A glutamate juts from a helix of our target, an HMA domain-containing protein from Bacillales, and the starting nanobody surrounds it with hydroxyl groups and hydrophobic side chains. Every structure and binding outcome here is a computer prediction, not a measurement.

The target: MAEATLHVTDANSAESIQALEGILKDLHGVERALVDTSDGEVKIQYDDTLVSQERIVITLQQHGFHLQ

The starting nanobody: EVQLVESGGGLVQPGRSLTLSCAASGFTLSSYIMTWYRQAPGKQRELVAFITDEGTYYADSVKGRFTISRDNAKNSIYLQMNSLRPEDTALYYCAAIGFSSGSSGRDYHYWGQGTQVTVSS

Numbering runs sequentially along each chain, with no antibody scheme, which makes that glutamate the target's Glu54. Mutations are always in the binder, and each variant is built on and compared with the best design so far, its parent.

Do we keep or toss F99D? Toss; predicted binding worsens. The binder's Phe99, in CDR3, rests against the target's Arg55. Aspartate might seem a natural partner for arginine, but the variant has no reliable pose. Perhaps a short carboxylate cannot replace the broad surface that the ring offers.

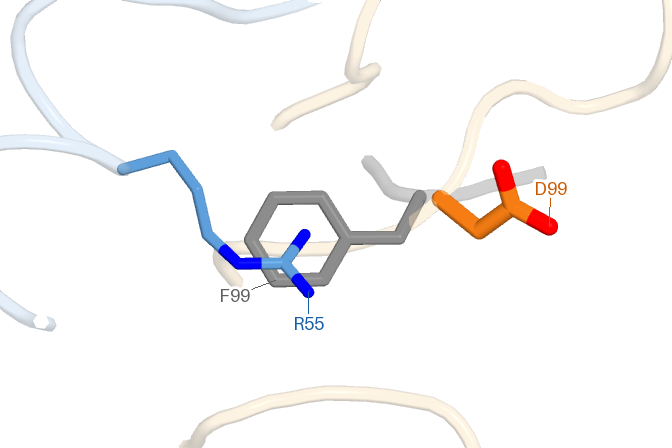
F99D beside the target's Arg55, with the old side chain gray, the new one orange and the target blue. In every panel, a dashed line is a polar contact in that particular model; the text goes by what most predictions agree on, which may be fewer bonds.

Is the variant with T35K, I97L, R106M and H109R better, worse or tied? Far worse, by prediction. In the parent, Thr35 hydrogen-bonds to the target's Glu54, Ile97 leans on it and His109 grazes it, while Arg106 lies against the target's Leu50. No convincing complex emerges. Lysine may be too long for threonine's spot, but the blame could lie with any of these mutations.

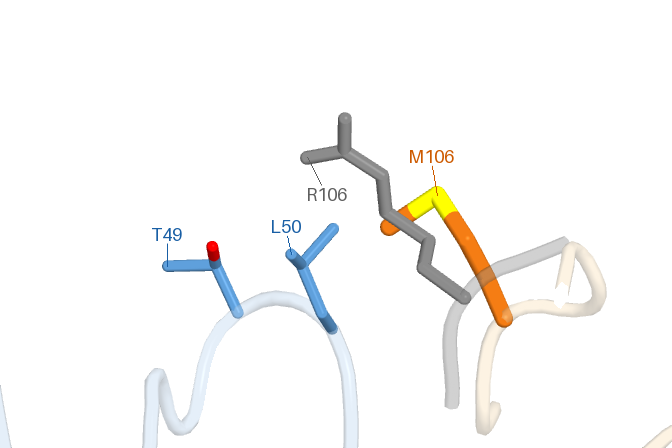
R106M near the target's Thr49 and Leu50.

Any binding penalty from D107T? Yes, a large predicted one. The binder's Asp107 pairs backbone to backbone with the target's Leu50, touches Val51, hydrogen-bonds to Ser52 and forms a salt bridge with Arg55. Threonine has no charge and a shorter reach, so it probably cannot sustain that network, and the pose becomes uncertain.

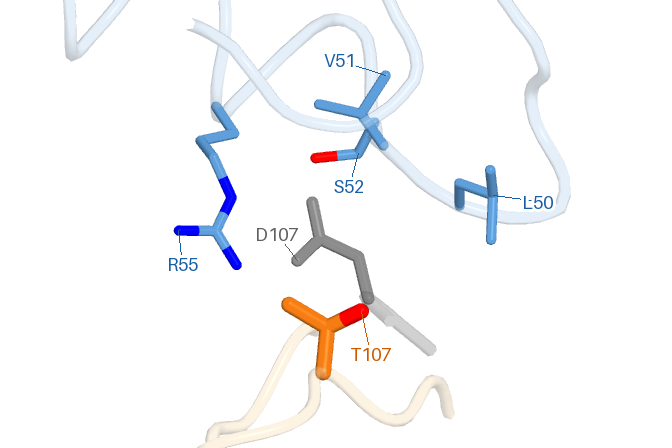
D107T laid onto the parent's pose, by the target's Leu50, Val51, Ser52 and Arg55.

Keep or toss the combination of F50K, F99D, D107R and H109R? Toss; modelled binding falls sharply, with no dependable pose. The binder loses Phe50, whose ring covers the target's Glu54, Val57 and Ile58, and position 107 turns positive beside the target's Arg55. Lost packing and charge repulsion are both plausible, and F99D is already unfavorable alone.

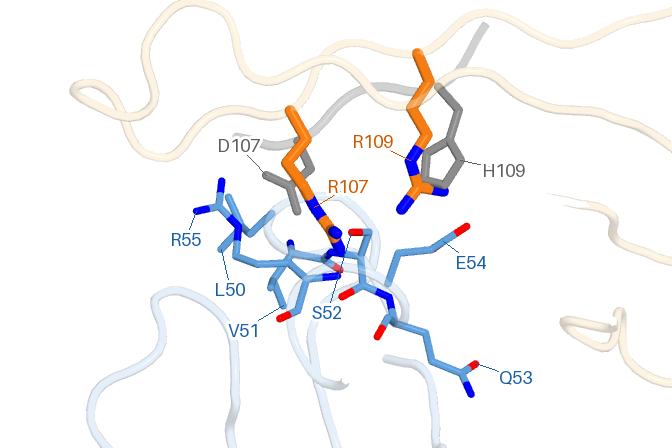
D107R and H109R laid onto the parent's pose, along the target's Leu50 through Arg55.

Better, worse or tie for G55N, F99D, S104P and H109N together? Worse, the prediction says. The binder's Gly55 and Ser104 have no lasting hold on the target, and His109 only brushes it. The variant cannot be placed reliably, but it fares much like F99D alone, so the extra mutations seem to offer no rescue.

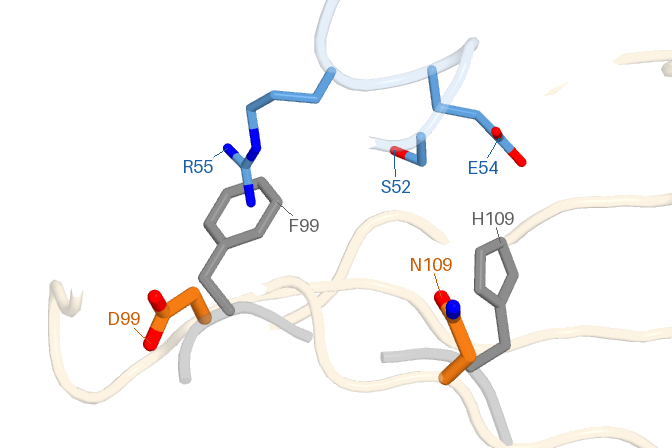
F99D and H109N with the target's Ser52, Glu54 and Arg55.

Does F50R cost any binding? Yes, the computed cost is large. Arginine could in principle pair with the target's Glu54, yet no trustworthy pose appears. The original phenylalanine also covers the target's Val57 and Ile58, and these hydrophobic side chains likely make poor company for a charge.

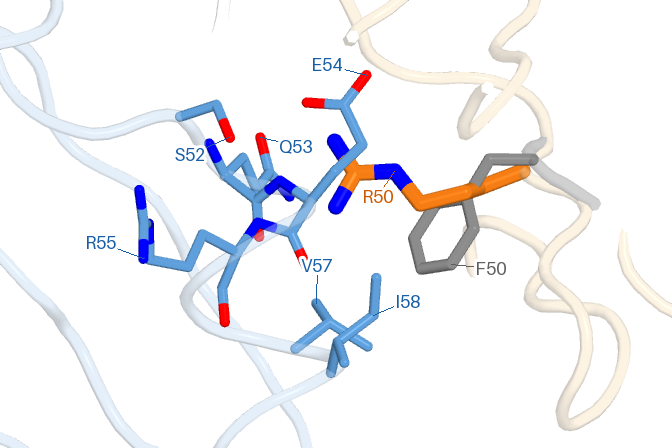
F50R laid onto the parent's pose, near the target's Glu54, Val57 and Ile58.

Should I33V with F99L stay or go? Stay; predicted binding improves, and this becomes the parent. The binder's Val33 still meets the target's Glu54 and Ile58, and Leu99 still meets Arg55, which gains a hydrogen bond from the binder's Ser100. Smaller hydrophobic side chains may let the loops settle more comfortably, though neither mutation can be credited separately.

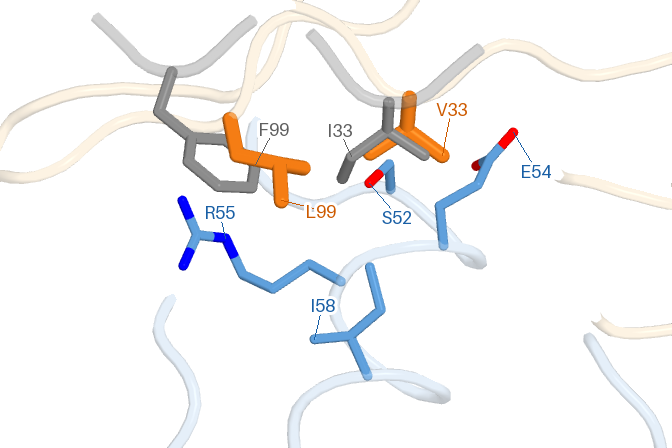
F99L and I33V with the target's Ser52, Glu54, Arg55 and Ile58.

How should we tag G98E: better, worse or tie? Better in the model, so it is carried forward. Neither glycine nor glutamate at this CDR3 position makes a consistent contact with the target, so the contacts do not explain the gain.

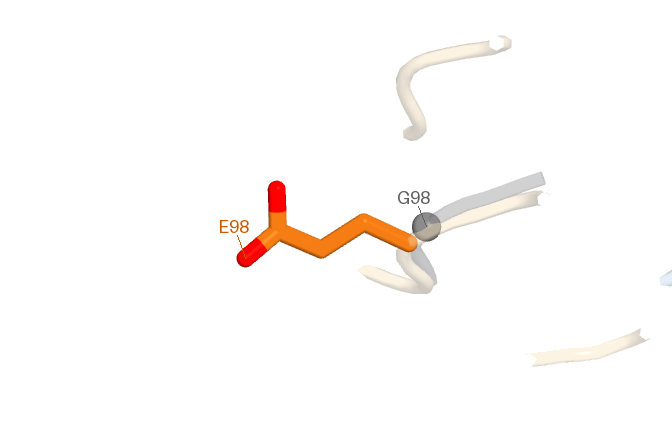
G98E, with no target residue close enough to draw.

Is there a price for V33Q? Yes, a steep one in predicted binding. Glutamine keeps valine's contact with the target's Ile58 but loses the one with Glu54. New contacts from the binder's Thr52 to the target's Ile58, and from its Tyr57 to the target's Leu6, do not compensate. A longer, polar side chain seems a poor fit here.

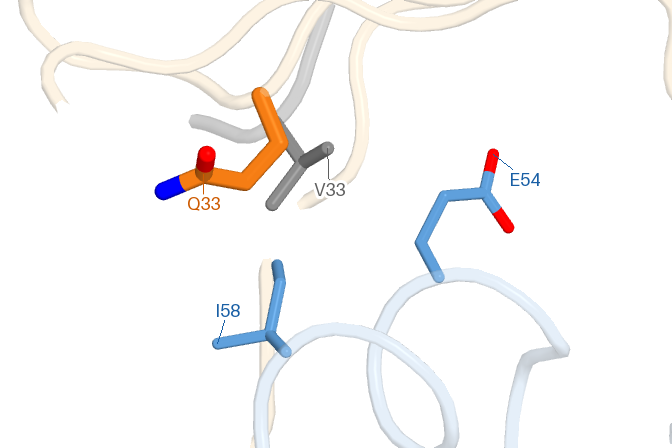
V33Q beside the target's Glu54 and Ile58.

Is T35D one to keep or toss? Toss; binding is expected to be far weaker, and the pose is unresolved. The binder's Thr35 offers a hydroxyl to the target's Glu54. Aspartate replaces that hydrogen-bond donor with a negative charge, which probably repels the glutamate.

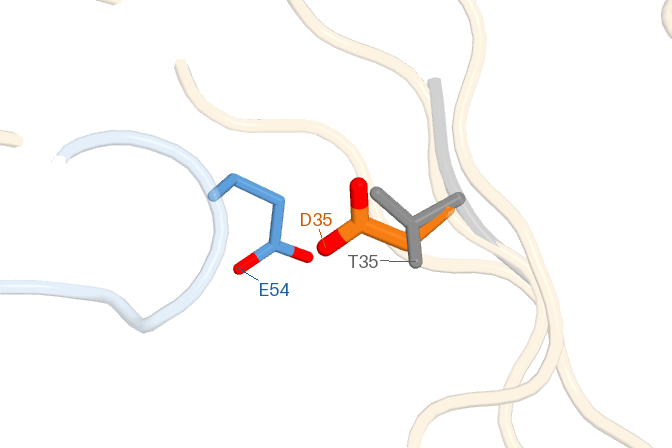
T35D laid onto the parent's pose, next to the target's Glu54.

Does D107L come out better, worse or level? Far worse, as computed, with no settled pose. Leucine branches much as aspartate does, but its side chain can neither hydrogen-bond to the target's Ser52 nor pair with Arg55. Shape alone appears insufficient at this position.

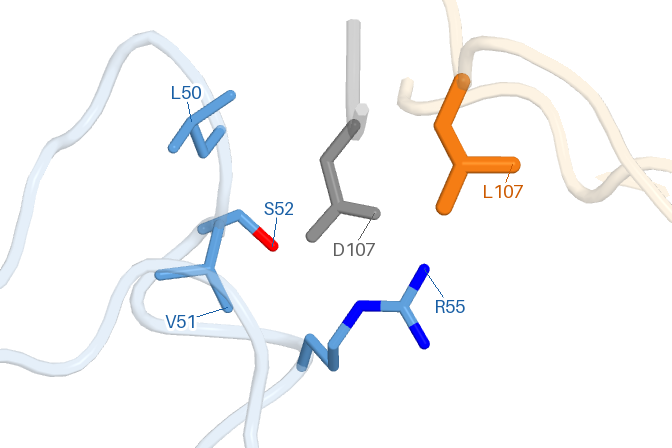
D107L laid onto the parent's pose, by the target's Leu50, Val51, Ser52 and Arg55.

Any penalty from T56S plus S104Y? None is predicted, and no real bonus either, so the parent stays. Serine gives up the faint contact between the binder's Thr56 and the target's Gln61. Tyrosine, for all its bulk, only skims the target's His28, as Ser104 does in the parent. Both positions look peripheral.

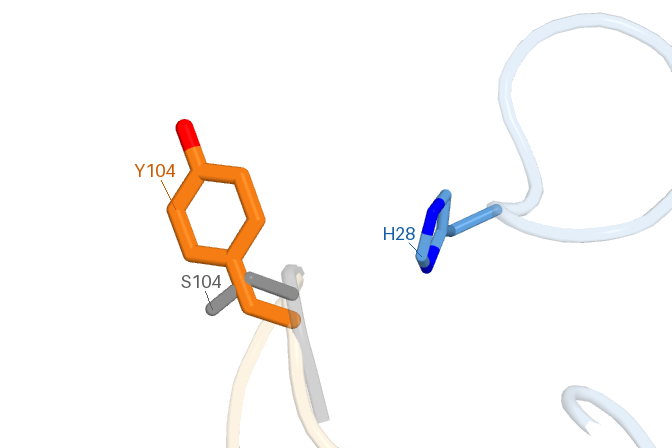
S104Y near the target's His28.

Do we keep or toss L29I, S31N, T52S and I97L as a set? Keep; modelled binding improves, giving a new parent. Binder positions 29 and 31 stay off the interface, Ser52 grazes the target's Ile58 as threonine did, and Leu97 preserves the packing against the target's Glu54.

The new contacts arise elsewhere. The binder's own Glu54, in CDR2, now meets the target's Gln62, while its Leu99 reaches the target's Ile58 and its His109 settles against the target's Glu54. That suggests a subtle repacking, with no single mutation clearly responsible. I97L also appears in an earlier losing set, a reminder that a group's result says little about each member.

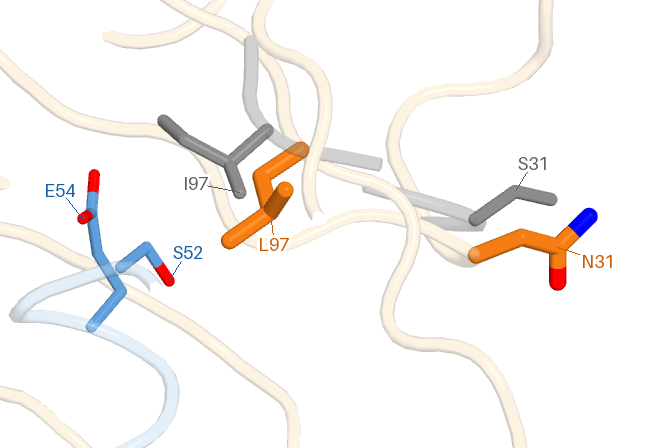
I97L and S31N with the target's Ser52 and Glu54.

Is the variant carrying E54L, L99Y, G105I and D107F better, worse or tied? Far worse in predicted binding, and it has no credible pose. The mutations alter the binder's contacts with the target's Gln62, Arg55 and Ile58, and add bulk near His28 and Leu50. Losing the binder's Asp107 is the leading suspect, given the single mutations there, but the others may contribute.

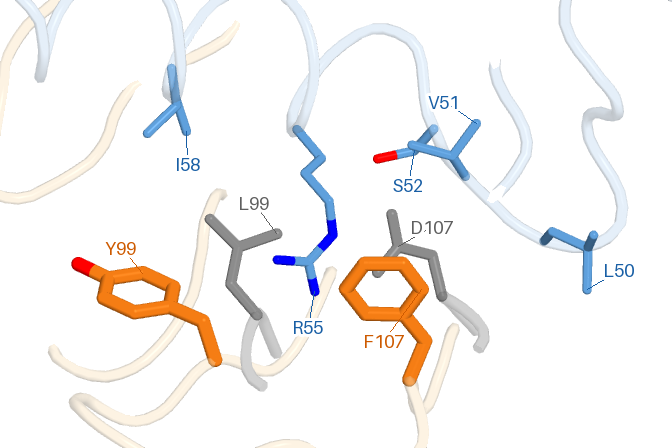
D107F and L99Y laid onto the parent's pose, near the target's Leu50, Ser52, Arg55 and Ile58.

Do V33L and D107Q carry a binding penalty? Yes, a heavy one in the model, which cannot place the binder with confidence. Glutamine can form hydrogen bonds but lacks the charge for a salt bridge to the target's Arg55. Leucine may also crowd valine's niche by the target's Glu54 and Ile58, though the two effects cannot be separated.

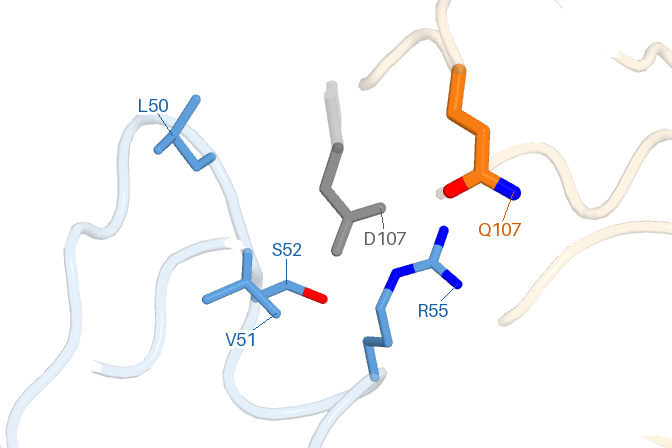
D107Q laid onto the parent's pose, by the target's Leu50, Val51, Ser52 and Arg55.

Keep or toss E98D with S103G? Either; predicted binding is about the same, and the parent is retained. Neither CDR3 position engages the target steadily, before or after. A shorter acid and a more flexible glycine seem to be tolerated together.

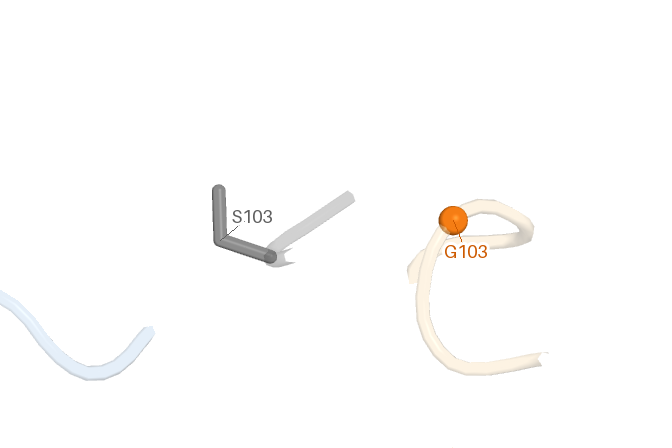
S103G with the parent laid onto the new pose, and no target residue close enough to draw.

Which tag fits F50R plus S100E: better, worse or tie? Worse, by a wide computed margin, and the pose is in doubt. The parent's Ser100 now only grazes the target's Arg55. Any attraction that glutamate adds there seems unable to offset trading the ring on the target's Val57 and Ile58 for arginine, already costly alone.

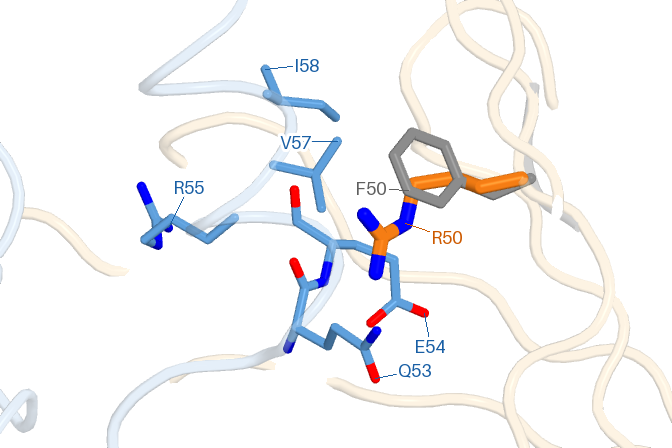
F50R laid onto the parent's pose, along the target's Gln53, Glu54, Arg55, Val57 and Ile58.

Any binding penalty from E54K? Yes, a penalty is predicted. The binder's Glu54 rests against the target's Gln62, whereas lysine hardly reaches it. The loosened contact may account for the loss, although the charge reversal could matter too.

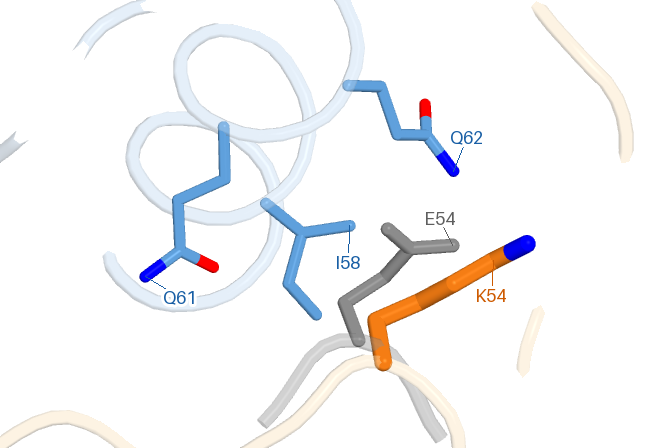
The binder's E54K near the target's Ile58, Gln61 and Gln62.

Should F50W with S103T stay or go? Go; expected binding is far weaker. Binder position 103 remains clear of the target, but the pose shifts. Tryptophan holds on to the target's Ile58 while trading Glu54 and Val57 for Gln61 and Gln62, and both it and the binder's Tyr57 hydrogen-bond to Gln61.

The target's Glu54 gains a salt bridge with the binder's Arg45 but loses its contacts with Val33 and Thr35. The larger ring probably pushes the binder out of its seat, and the new polar contacts do not repay that.

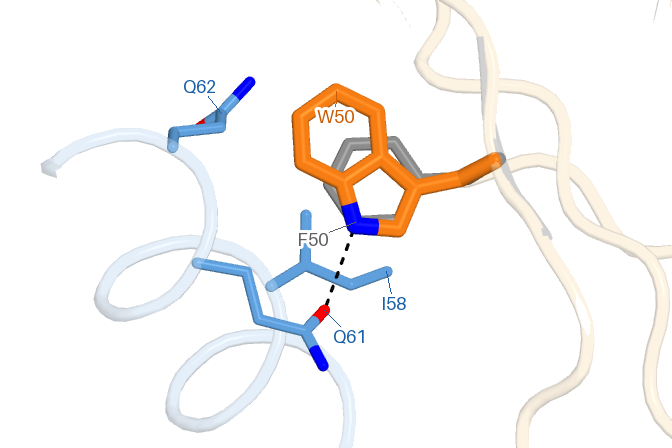
F50W with the parent laid onto the new pose, by the target's Ile58, Gln61 and Gln62.

The best design overall carries L29I, S31N, I33V, T52S, I97L, G98E and F99L. It is predicted to bind far better than the starting nanobody, with moderate confidence in the modelled interface.

Its sequence: EVQLVESGGGLVQPGRSLTLSCAASGFTISNYVMTWYRQAPGKQRELVAFISDEGTYYADSVKGRFTISRDNAKNSIYLQMNSLRPEDTALYYCAALELSSGSSGRDYHYWGQGTQVTVSS

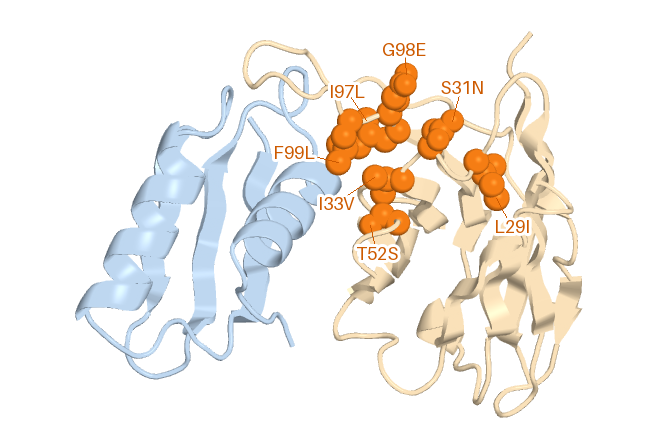
The whole final complex, with the target pale blue, the binder pale orange and side chains that differ from the start as orange spheres.

So what does this target want? Around its Glu54, the predictions favor hydrogen-bond donors, namely the binder's Thr35, Tyr37 and His109, enclosed by hydrophobic Val33, Leu47 and Leu97. Over its Val57 and Ile58 they favor the binder's Phe50, with Tyr57 extending the cover to the target's Leu6 and Leu67. Leucine at binder position 99 suits the target's Arg55 and Ile58, and glutamate at binder position 54 suits its Gln62. They also strongly favor aspartate at 107, which ties together the target's Leu50, Ser52 and Arg55; every variant lacking it fares far worse.

In the binder, the predictions argue against an acid at 35 or 99, glutamine at 33, lysine at 54, and a positive charge or, probably, a larger ring at 50. The gains come from leaving the anchoring residues in place and making mostly modest changes around them.